# Substitutions in a minibinder against a DUF4189 domain-containing protein

The target is the DUF4189 domain-containing protein from Mycobacterium sp. NBC_00419.

Target sequence: MHRIVAAKFGAPASVVMMWSVAPPFAHASPEDPYGNDWVAMAVAPTAPGTPMSYGLAGTQEEAVGIAMDLCTKGSAGHPCYVVSTIEYGCVAAAINERTGAFTGGRGPDETSAIQEAADRRLLDADPEGFNVAGVQCSIPLTPPQ

Starting binder sequence: MRRKPLREFLITVETKGLTSEVFRDIEELVYAGVPDLKNVRLGFAARRIRDPDNPNTFEVEVDVYDADYRLR

Computed backbone of the complex, before any changes:
Amino acid sequence: MHRIVAAKFGAPASVVMMWSVAPPFAHASPEDPYGNDWVAMAVAPTAPGTPMSYGLAGTQEEAVGIAMDLCTKGSAGHPCYVVSTIEYGCVAAAINERTGAFTGGRGPDETSAIQEAADRRLLDADPEGFNVAGVQCSIPLTPPQ
Amino acid sequence: MRRKPLREFLITVETKGLTSEVFRDIEELVYAGVPDLKNVRLGFAARRIRDPDNPNTFEVEVDVYDADYRLR
Repeated sequence: MHRIVAAKFGAPASVVMMWSVAPPFAHASPEDPYGNDWVAMAVAPTAPGTPMSYGLAGTQEEAVGIAMDLCTKGSAGHPCYVVSTIEYGCVAAAINERTGAFTGGRGPDETSAIQEAADRRLLDADPEGFNVAGVQCSIPLTPPQ
Repeated sequence: MRRKPLREFLITVETKGLTSEVFRDIEELVYAGVPDLKNVRLGFAARRIRDPDNPNTFEVEVDVYDADYRLR
């Protein structure tokens, strides 16, 4: 369960007001031909607020580049790490915010990505300190046609 | 930063976890805000806001990039 509290539009040349008026948003959904077949996730596990970043792009290199650029921008000088990448699927991370340890997971769906990240934490000295930090998926989730 | 995004959004969300459903809702707001843009790439940067009154609050920046920047 979640609630969007505020949205600000920081475009330098214009301000665009967003509101939900009708369900046509579903028709402009992830099936549009954007070609964001790859998703990458990066994390700065020691930075305040535990920044997590994601890139959605048509190649692995672009997705990783976006994720790492955003992580570096938000990490206040703390190191950033690529957690996981996938073409047509989901990525997830589990992070121990007390120690800064992290694991990554990936799979064809959200559940399998989470399970891999969670399973990998069991190799750590403090597995009970980990929480699943975030999950993101490619758009589209499966190859077209 | 190597490239400037075409648009930036800053969204505050209350949630126990940044699931794909949260990101999907954020994406719908972004698409509504840029209905004429096509062939874009997306970047998300999320961090938890340290607020003892609202511990499940995240700030999410969404950057929209031109997909054609790789073709140069």

All structures and outcomes described here are computed predictions, and none has been measured in an experiment.

1. Q: In the starting design, which serves as the first template, E8 on the binder's first strand makes a backbone hydrogen bond with target G10. What does E8R do? A: The mutant ranks lower, and the template is unchanged. R8 keeps the backbone bond but brings a positive charge close to target K73. Repulsion between these side chains is the likely cost.

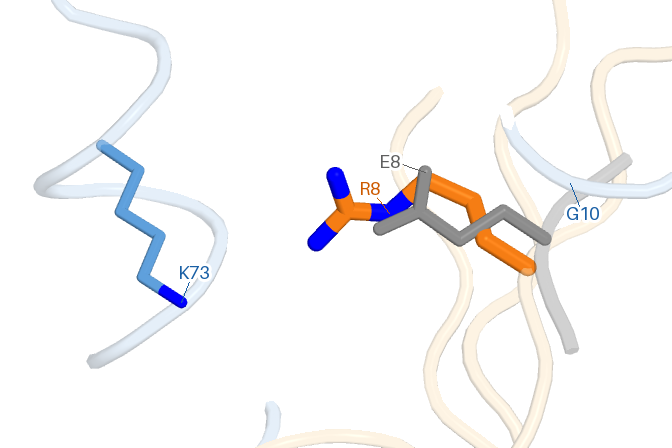
E8R is shown with target G10 and K73, with the old side chain in gray, the new one in orange and the target's residues in blue. In every panel, a dashed line is a polar contact in that particular model; some don't hold up in repeat predictions, and the text doesn't count them.

2. Q: Binder L10, on the first strand, pairs through its backbone with target K8, while G33 in the binder's helix has no lasting target contact. How does L10H/G33E fare? A: It is predicted to stabilize the complex and becomes the template. H10 preserves the backbone pairing, and E33 rests against target F9. Giving position 33 a side chain that reaches this aromatic residue may explain the gain, although neither substitution is tested alone.

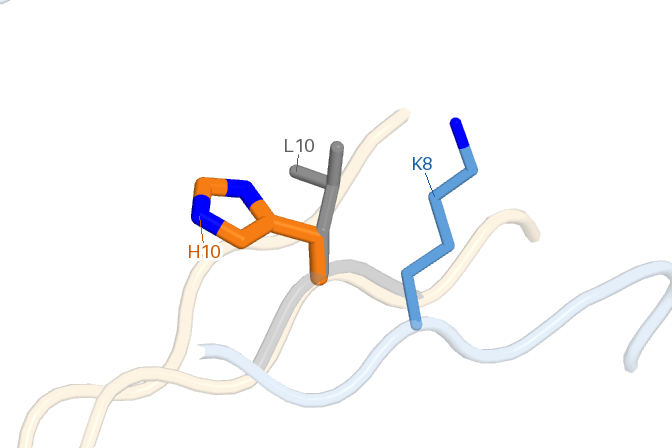
L10H is shown beside target K8.

3. Q: Binder I11, on the first strand, lies against target A7. L42, on the second, touches target L56 and shares a backbone hydrogen bond with it. What follows from I11R/L42A? A: The mutant ranks lower and is set aside. A42 retains both kinds of contact with L56, but R11 finds no steady partner, and the binder shifts. Binder L18 and Y31 reach target M52 and P143, while the first strand loses its contact with target F9 and its backbone bonds to K8 and V5. A long, charged residue may fit poorly beside A7, though the smaller side chain at 42 could also contribute.

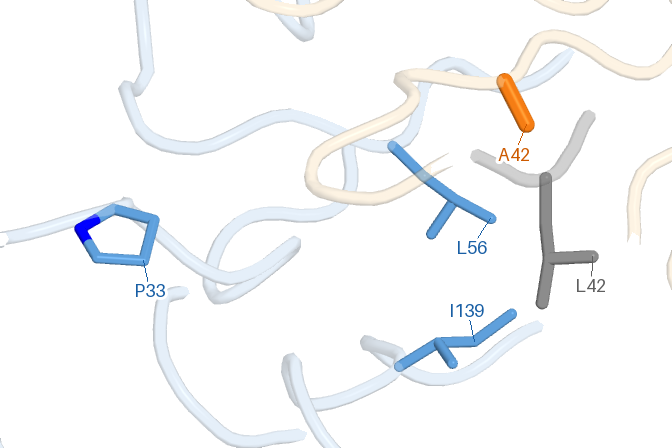
L42A is shown with target P33, L56 and I139.

4. Q: On the first strand, binder F9 touches the target's own F9, and binder H10 pairs with the backbone of target K8. Where does F9D/H10I rank? A: Lower than the template, which stays. D9 still touches target F9 and adds a hydrogen bond to the G10 backbone, and I10 keeps the pairing. Binder T12 and L29 also gain contacts with target A6 and F9. These additions may not repay the exchange of an aromatic ring for a charge beside a nonpolar partner, but H10I could share the blame.

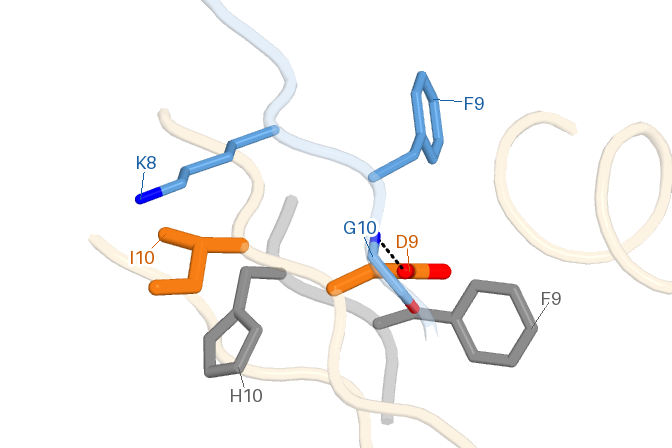
F9D/H10I is shown with target K8, F9 and G10.

5. Q: I26, in the binder's helix, only grazes target I4. What is the effect of I26L? A: The ranking is essentially unchanged, and the template keeps I26. Leucine sits more fully against I4, and the backbone of binder R3 gains a hydrogen bond to target D69. Either hydrophobic isomer seems acceptable here, and the added contacts bring no clear benefit.

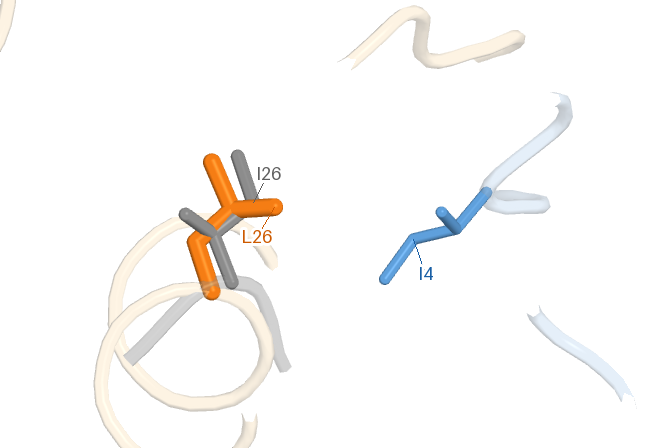
I26L is shown next to target I4.

6. Q: In the binder's helix, E21 leans on target H2, and E28 has no steady partner on the target. How does E21Y/E28D compare? A: It ranks about level with the template and is not adopted. Y21 merely brushes target H2 and E110, and D28 stays out of contact. The aromatic ring apparently finds little surface to cover.

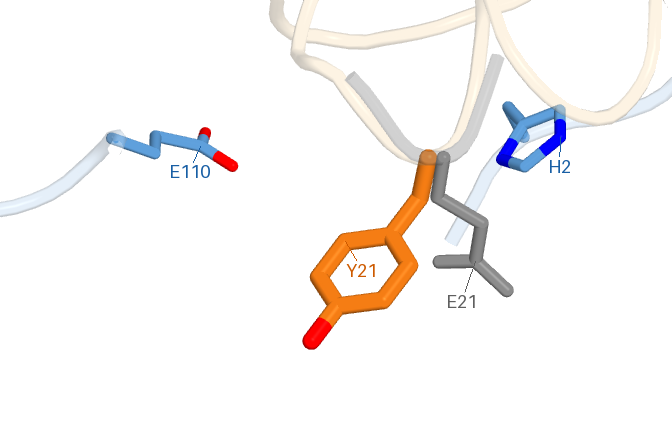
E21Y is shown with target H2 and E110.

7. Q: On the second strand, binder L42 and F44 pair with the backbones of target L56 and Y54, respectively. Both touch L56, and F44 also touches Y54. What happens with L42F/F44L? A: Predicted stability hardly moves, so the template stays. The backbone bonds survive, with F42 against L56 and L44 against Y54 alone, while binder F23 loses touch with target Q136. This hydrophobic patch may tolerate either arrangement, or the two changes may offset each other.

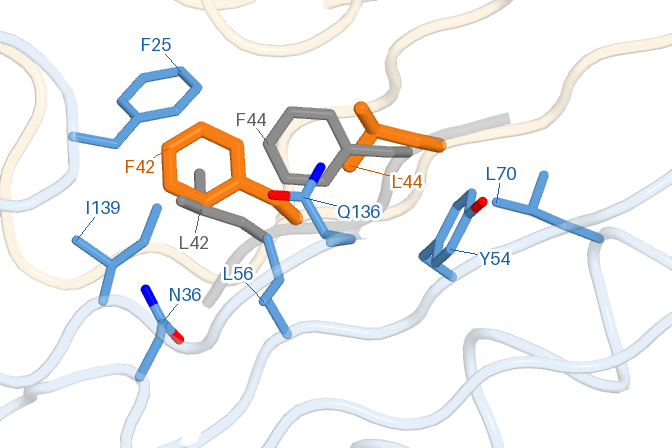
L42F/F44L is shown among target residues including Y54, L56 and Q136.

8. Q: Binder F9 on the first strand and E33 in the helix both contact target F9. What does F9I/E33L do? A: It is predicted to destabilize the complex greatly and is dropped. Both new side chains still touch target F9, and binder N39, A67 and D68 gain contacts with target Y34, so the contacts do not explain the large fall. Aromatic packing at 9 or polarity at 33 may matter, but this mutant cannot separate them.

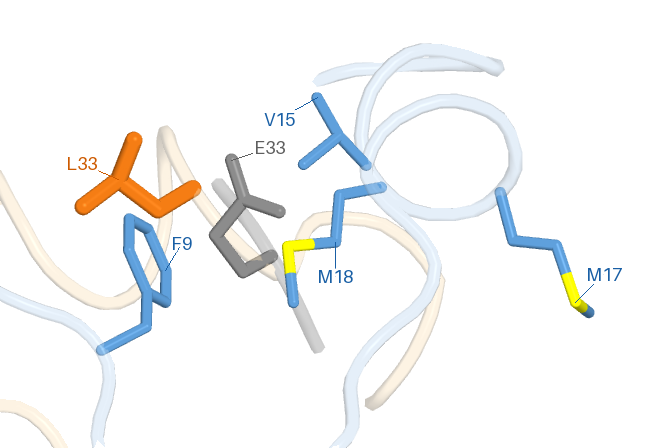
E33L is shown with target F9, V15, M17 and M18.

9. Q: Binder K38, in a loop, lightly touches target P33 and Y34. R41, on the second strand, hydrogen-bonds to target N36 and the backbones of Y34 and G35, lies against A57 and E62, and forms a salt bridge with E62. How does K38E/R41L rank? A: Far lower, leaving the template in place. E38 just grazes Y34, and L41 touches target A57 and I66 but makes none of the polar bonds. A nonpolar side chain may leave this polar patch poorly satisfied, although the charge reversal at 38 may also count.

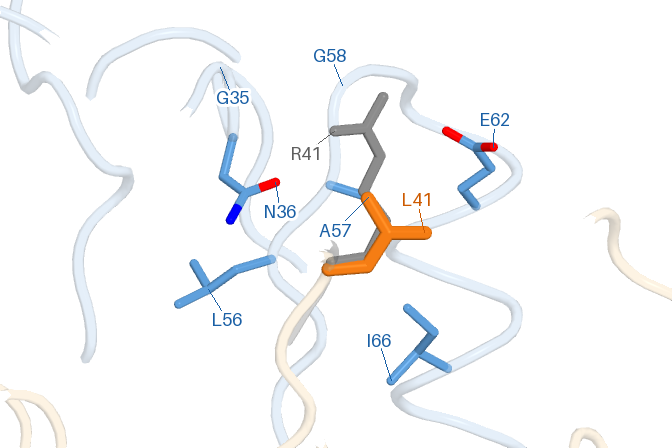
R41L is shown among target residues including N36, A57, E62 and I66.

10. Q: Y69 sits in a binder loop with no persistent target contact. What comes of Y69R? A: There is no appreciable change in rank, and Y69 is retained. R69 is equally unengaged, which probably explains why the added charge matters so little.

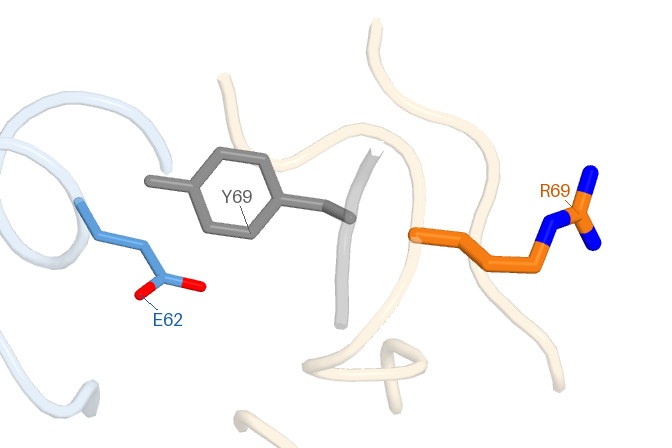
Y69R is shown with target E62.

11. Q: Binder A45, on the second strand, touches L70 in a target helix. How does A45L fare? A: This mutant ranks higher and becomes the template. L45 keeps the L70 contact and extends to target G74. Glycine has no side chain and leaves room on the helix surface, so the larger leucine probably fills that space and buries more nonpolar area.

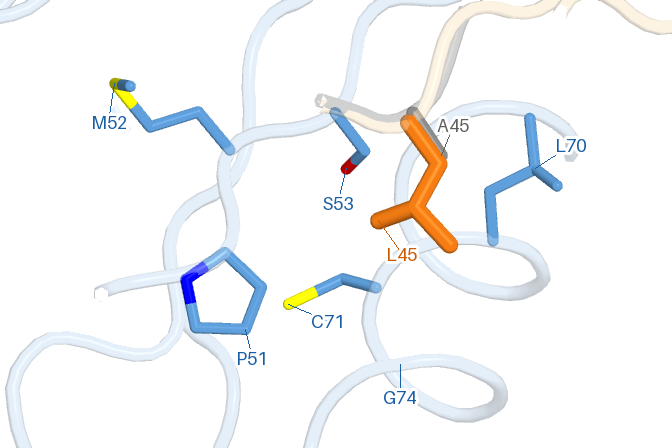
A45L is shown among target residues including L70, C71 and G74.

12. Q: S20, in the binder's helix, hydrogen-bonds to target E110, and R48, on the second strand, makes a backbone bond with target G49. What is the result of S20A/R48P? A: It ranks about the same and is not carried forward. A20 touches E110 and bonds to it through the backbone. P48, which has no amide hydrogen, loses the G49 bond, and contacts of binder E14 with target V5 and binder R47 with G49 also lapse. New links may compensate: R47 bonds to the backbone of target G74, and binder R50 forms a salt bridge with target E97.

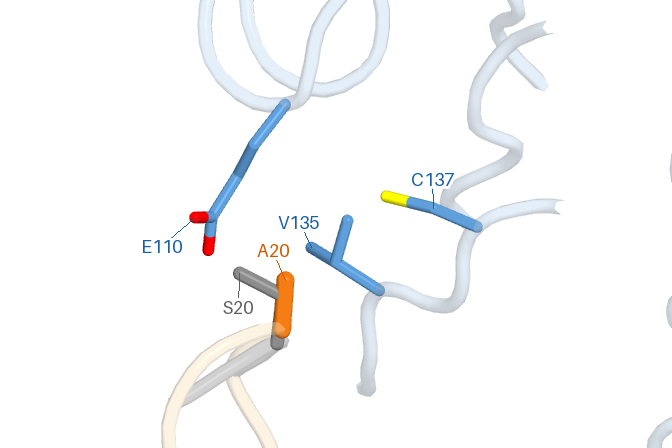
S20A is shown with target E110, V135 and C137.

13. Q: Along the binder's helix, E21 contacts target H2, and E27 hydrogen-bonds to target Q136. What does E21Q/E27K do? A: The pair is predicted to stabilize the complex and joins the template. Q21 and K27 keep the same partners. Binder E14, Y31 and L37 gain contacts with target R3, P33 and P30, respectively, while binder R41 loses its hydrogen bond to N36 and its packing against E62. A less negative helix may suit a surface that includes target E110, but neither substitution can be credited alone.

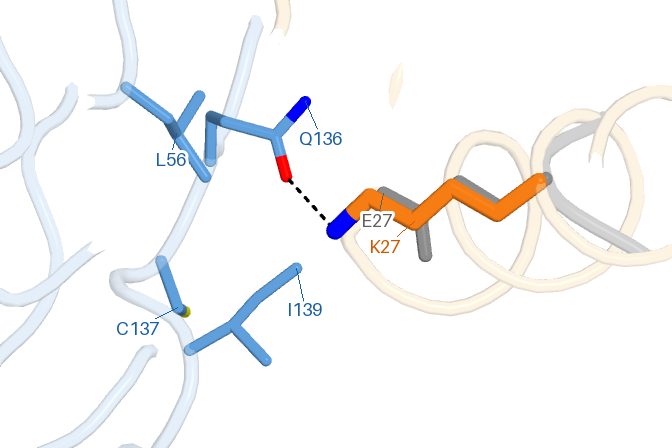
E27K is shown with target L56, Q136, C137 and I139.

14. Q: On the first strand, binder T12 pairs with the backbones of target V5 and A6 and touches V5. Binder E14 touches target R3 and V5, with a backbone bond and a salt bridge to R3. Where does T12Y/E14Q rank? A: About even with the template, which stays. The backbone bonds persist, Y12 leans on A6 instead of V5, and Q14 replaces the salt bridge with a hydrogen bond. Backbone pairing seems to matter more here than these particular side chains.

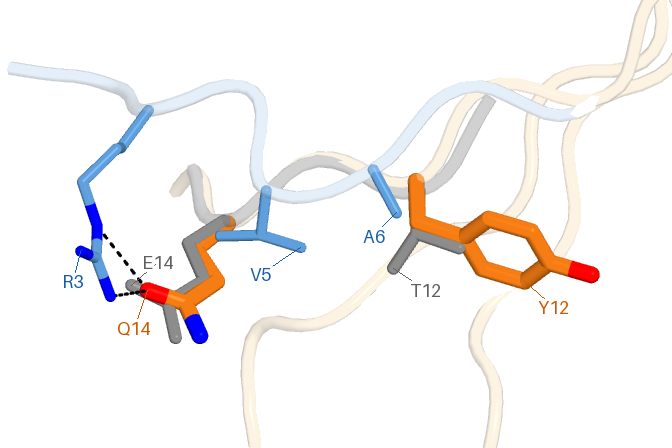
T12Y/E14Q is shown with target R3, V5 and A6.

15. Q: F23, in the binder's helix, nestles against target Y54, V135 and Q136. E61, on the third strand, forms a salt bridge with target K73. What follows from F23S/E61R? A: The mutant is predicted to destabilize the complex and is discarded. S23 offers only a hydrogen bond to Q136, and R61 puts positive charge near K73. Binder E8 loses its backbone bond to target G10 and a salt bridge to K73, and binder L45 parts from G74. Lost aromatic packing and charge repulsion are both plausible causes.

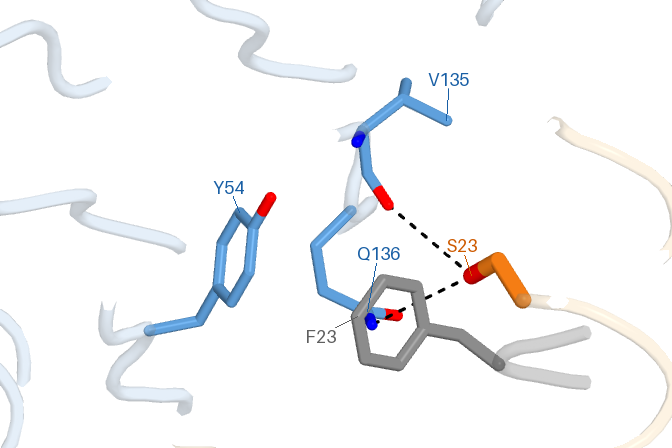
F23S is shown with target Y54, V135 and Q136.

16. Q: Binder S20, in the helix, hydrogen-bonds to target E110, while R41, on the second strand, touches target A57 and forms a salt bridge with E62. How does S20A/R41E compare? A: The rank is little changed, and the template stands. A20 again touches E110 and bonds to it through the backbone. E41 sits near the like-charged E62, but keeps the A57 contact and bonds to the backbone of target G58. Binder R70 now bonds to target G35 and N36, and binder K27 reaches I139, while binder E14, Q21 and Y31 lose some packing. The new polar bonds may offset the missing salt bridge.

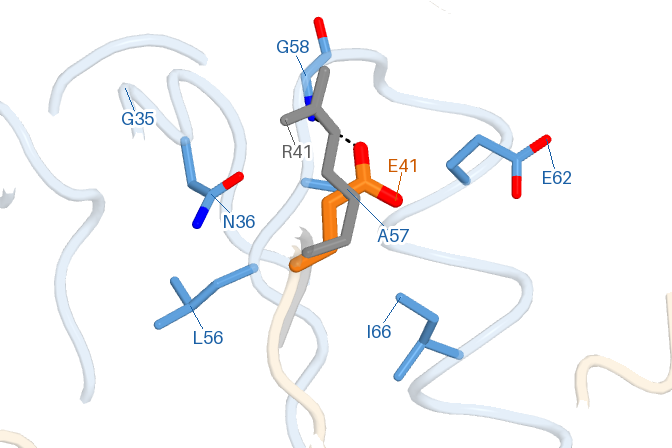
R41E is shown among target residues including A57, G58 and E62.

The best design overall is mutant 13, which carries L10H/E21Q/E27K/G33E/A45L. It ranks far higher than the starting design, and its interface is predicted with confidence.

Final binder sequence: MRRKPLREFHITVETKGLTSQVFRDIKELVYAEVPDLKNVRLGFLARRIRDPDNPNTFEVEVDVYDADYRLR

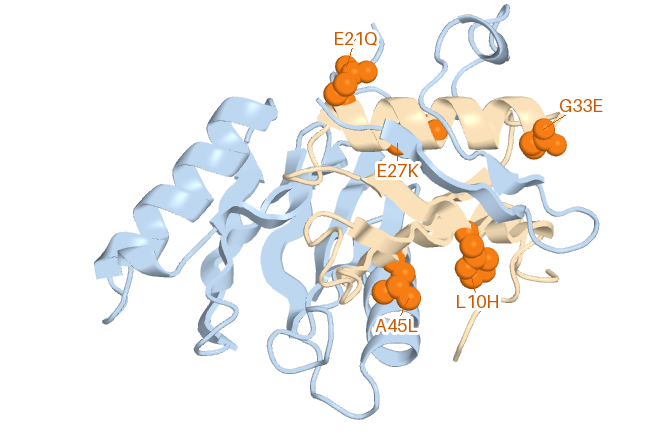
The whole final complex is shown with the target in pale blue, the binder in pale orange and the side chains that differ from the start as orange spheres.

The predictions favor a binder that pairs two strands with the target's backbone: binder residues 8 to 14 along target R3 to G10, and binder residues 42 to 48 along target G49 to L56. Nonpolar side chains support this pairing. The clearest case is leucine at binder position 45, which reaches target L70 and G74. Evidence from paired substitutions also favors aromatic residues at 9, against target F9, and at 23, against target Y54 and V135, along with sizeable hydrophobic residues at 11, 42 and 44.

Among polar positions, the predictions favor acidic residues at binder 8 and 61, near target K73, together with the binder pairs H10/E33 and Q21/K27. Position 41 appears to suit a side chain that can make polar bonds, although its salt bridge with target E62 seems replaceable. Binder positions 12, 14, 20, 26, 28, 48 and 69 tolerate the substitutions tried. The changes to avoid are positive charge near target K73 and, less certainly, charge at binder 11, loss of the rings at 9 and 23, and a purely nonpolar residue at 41.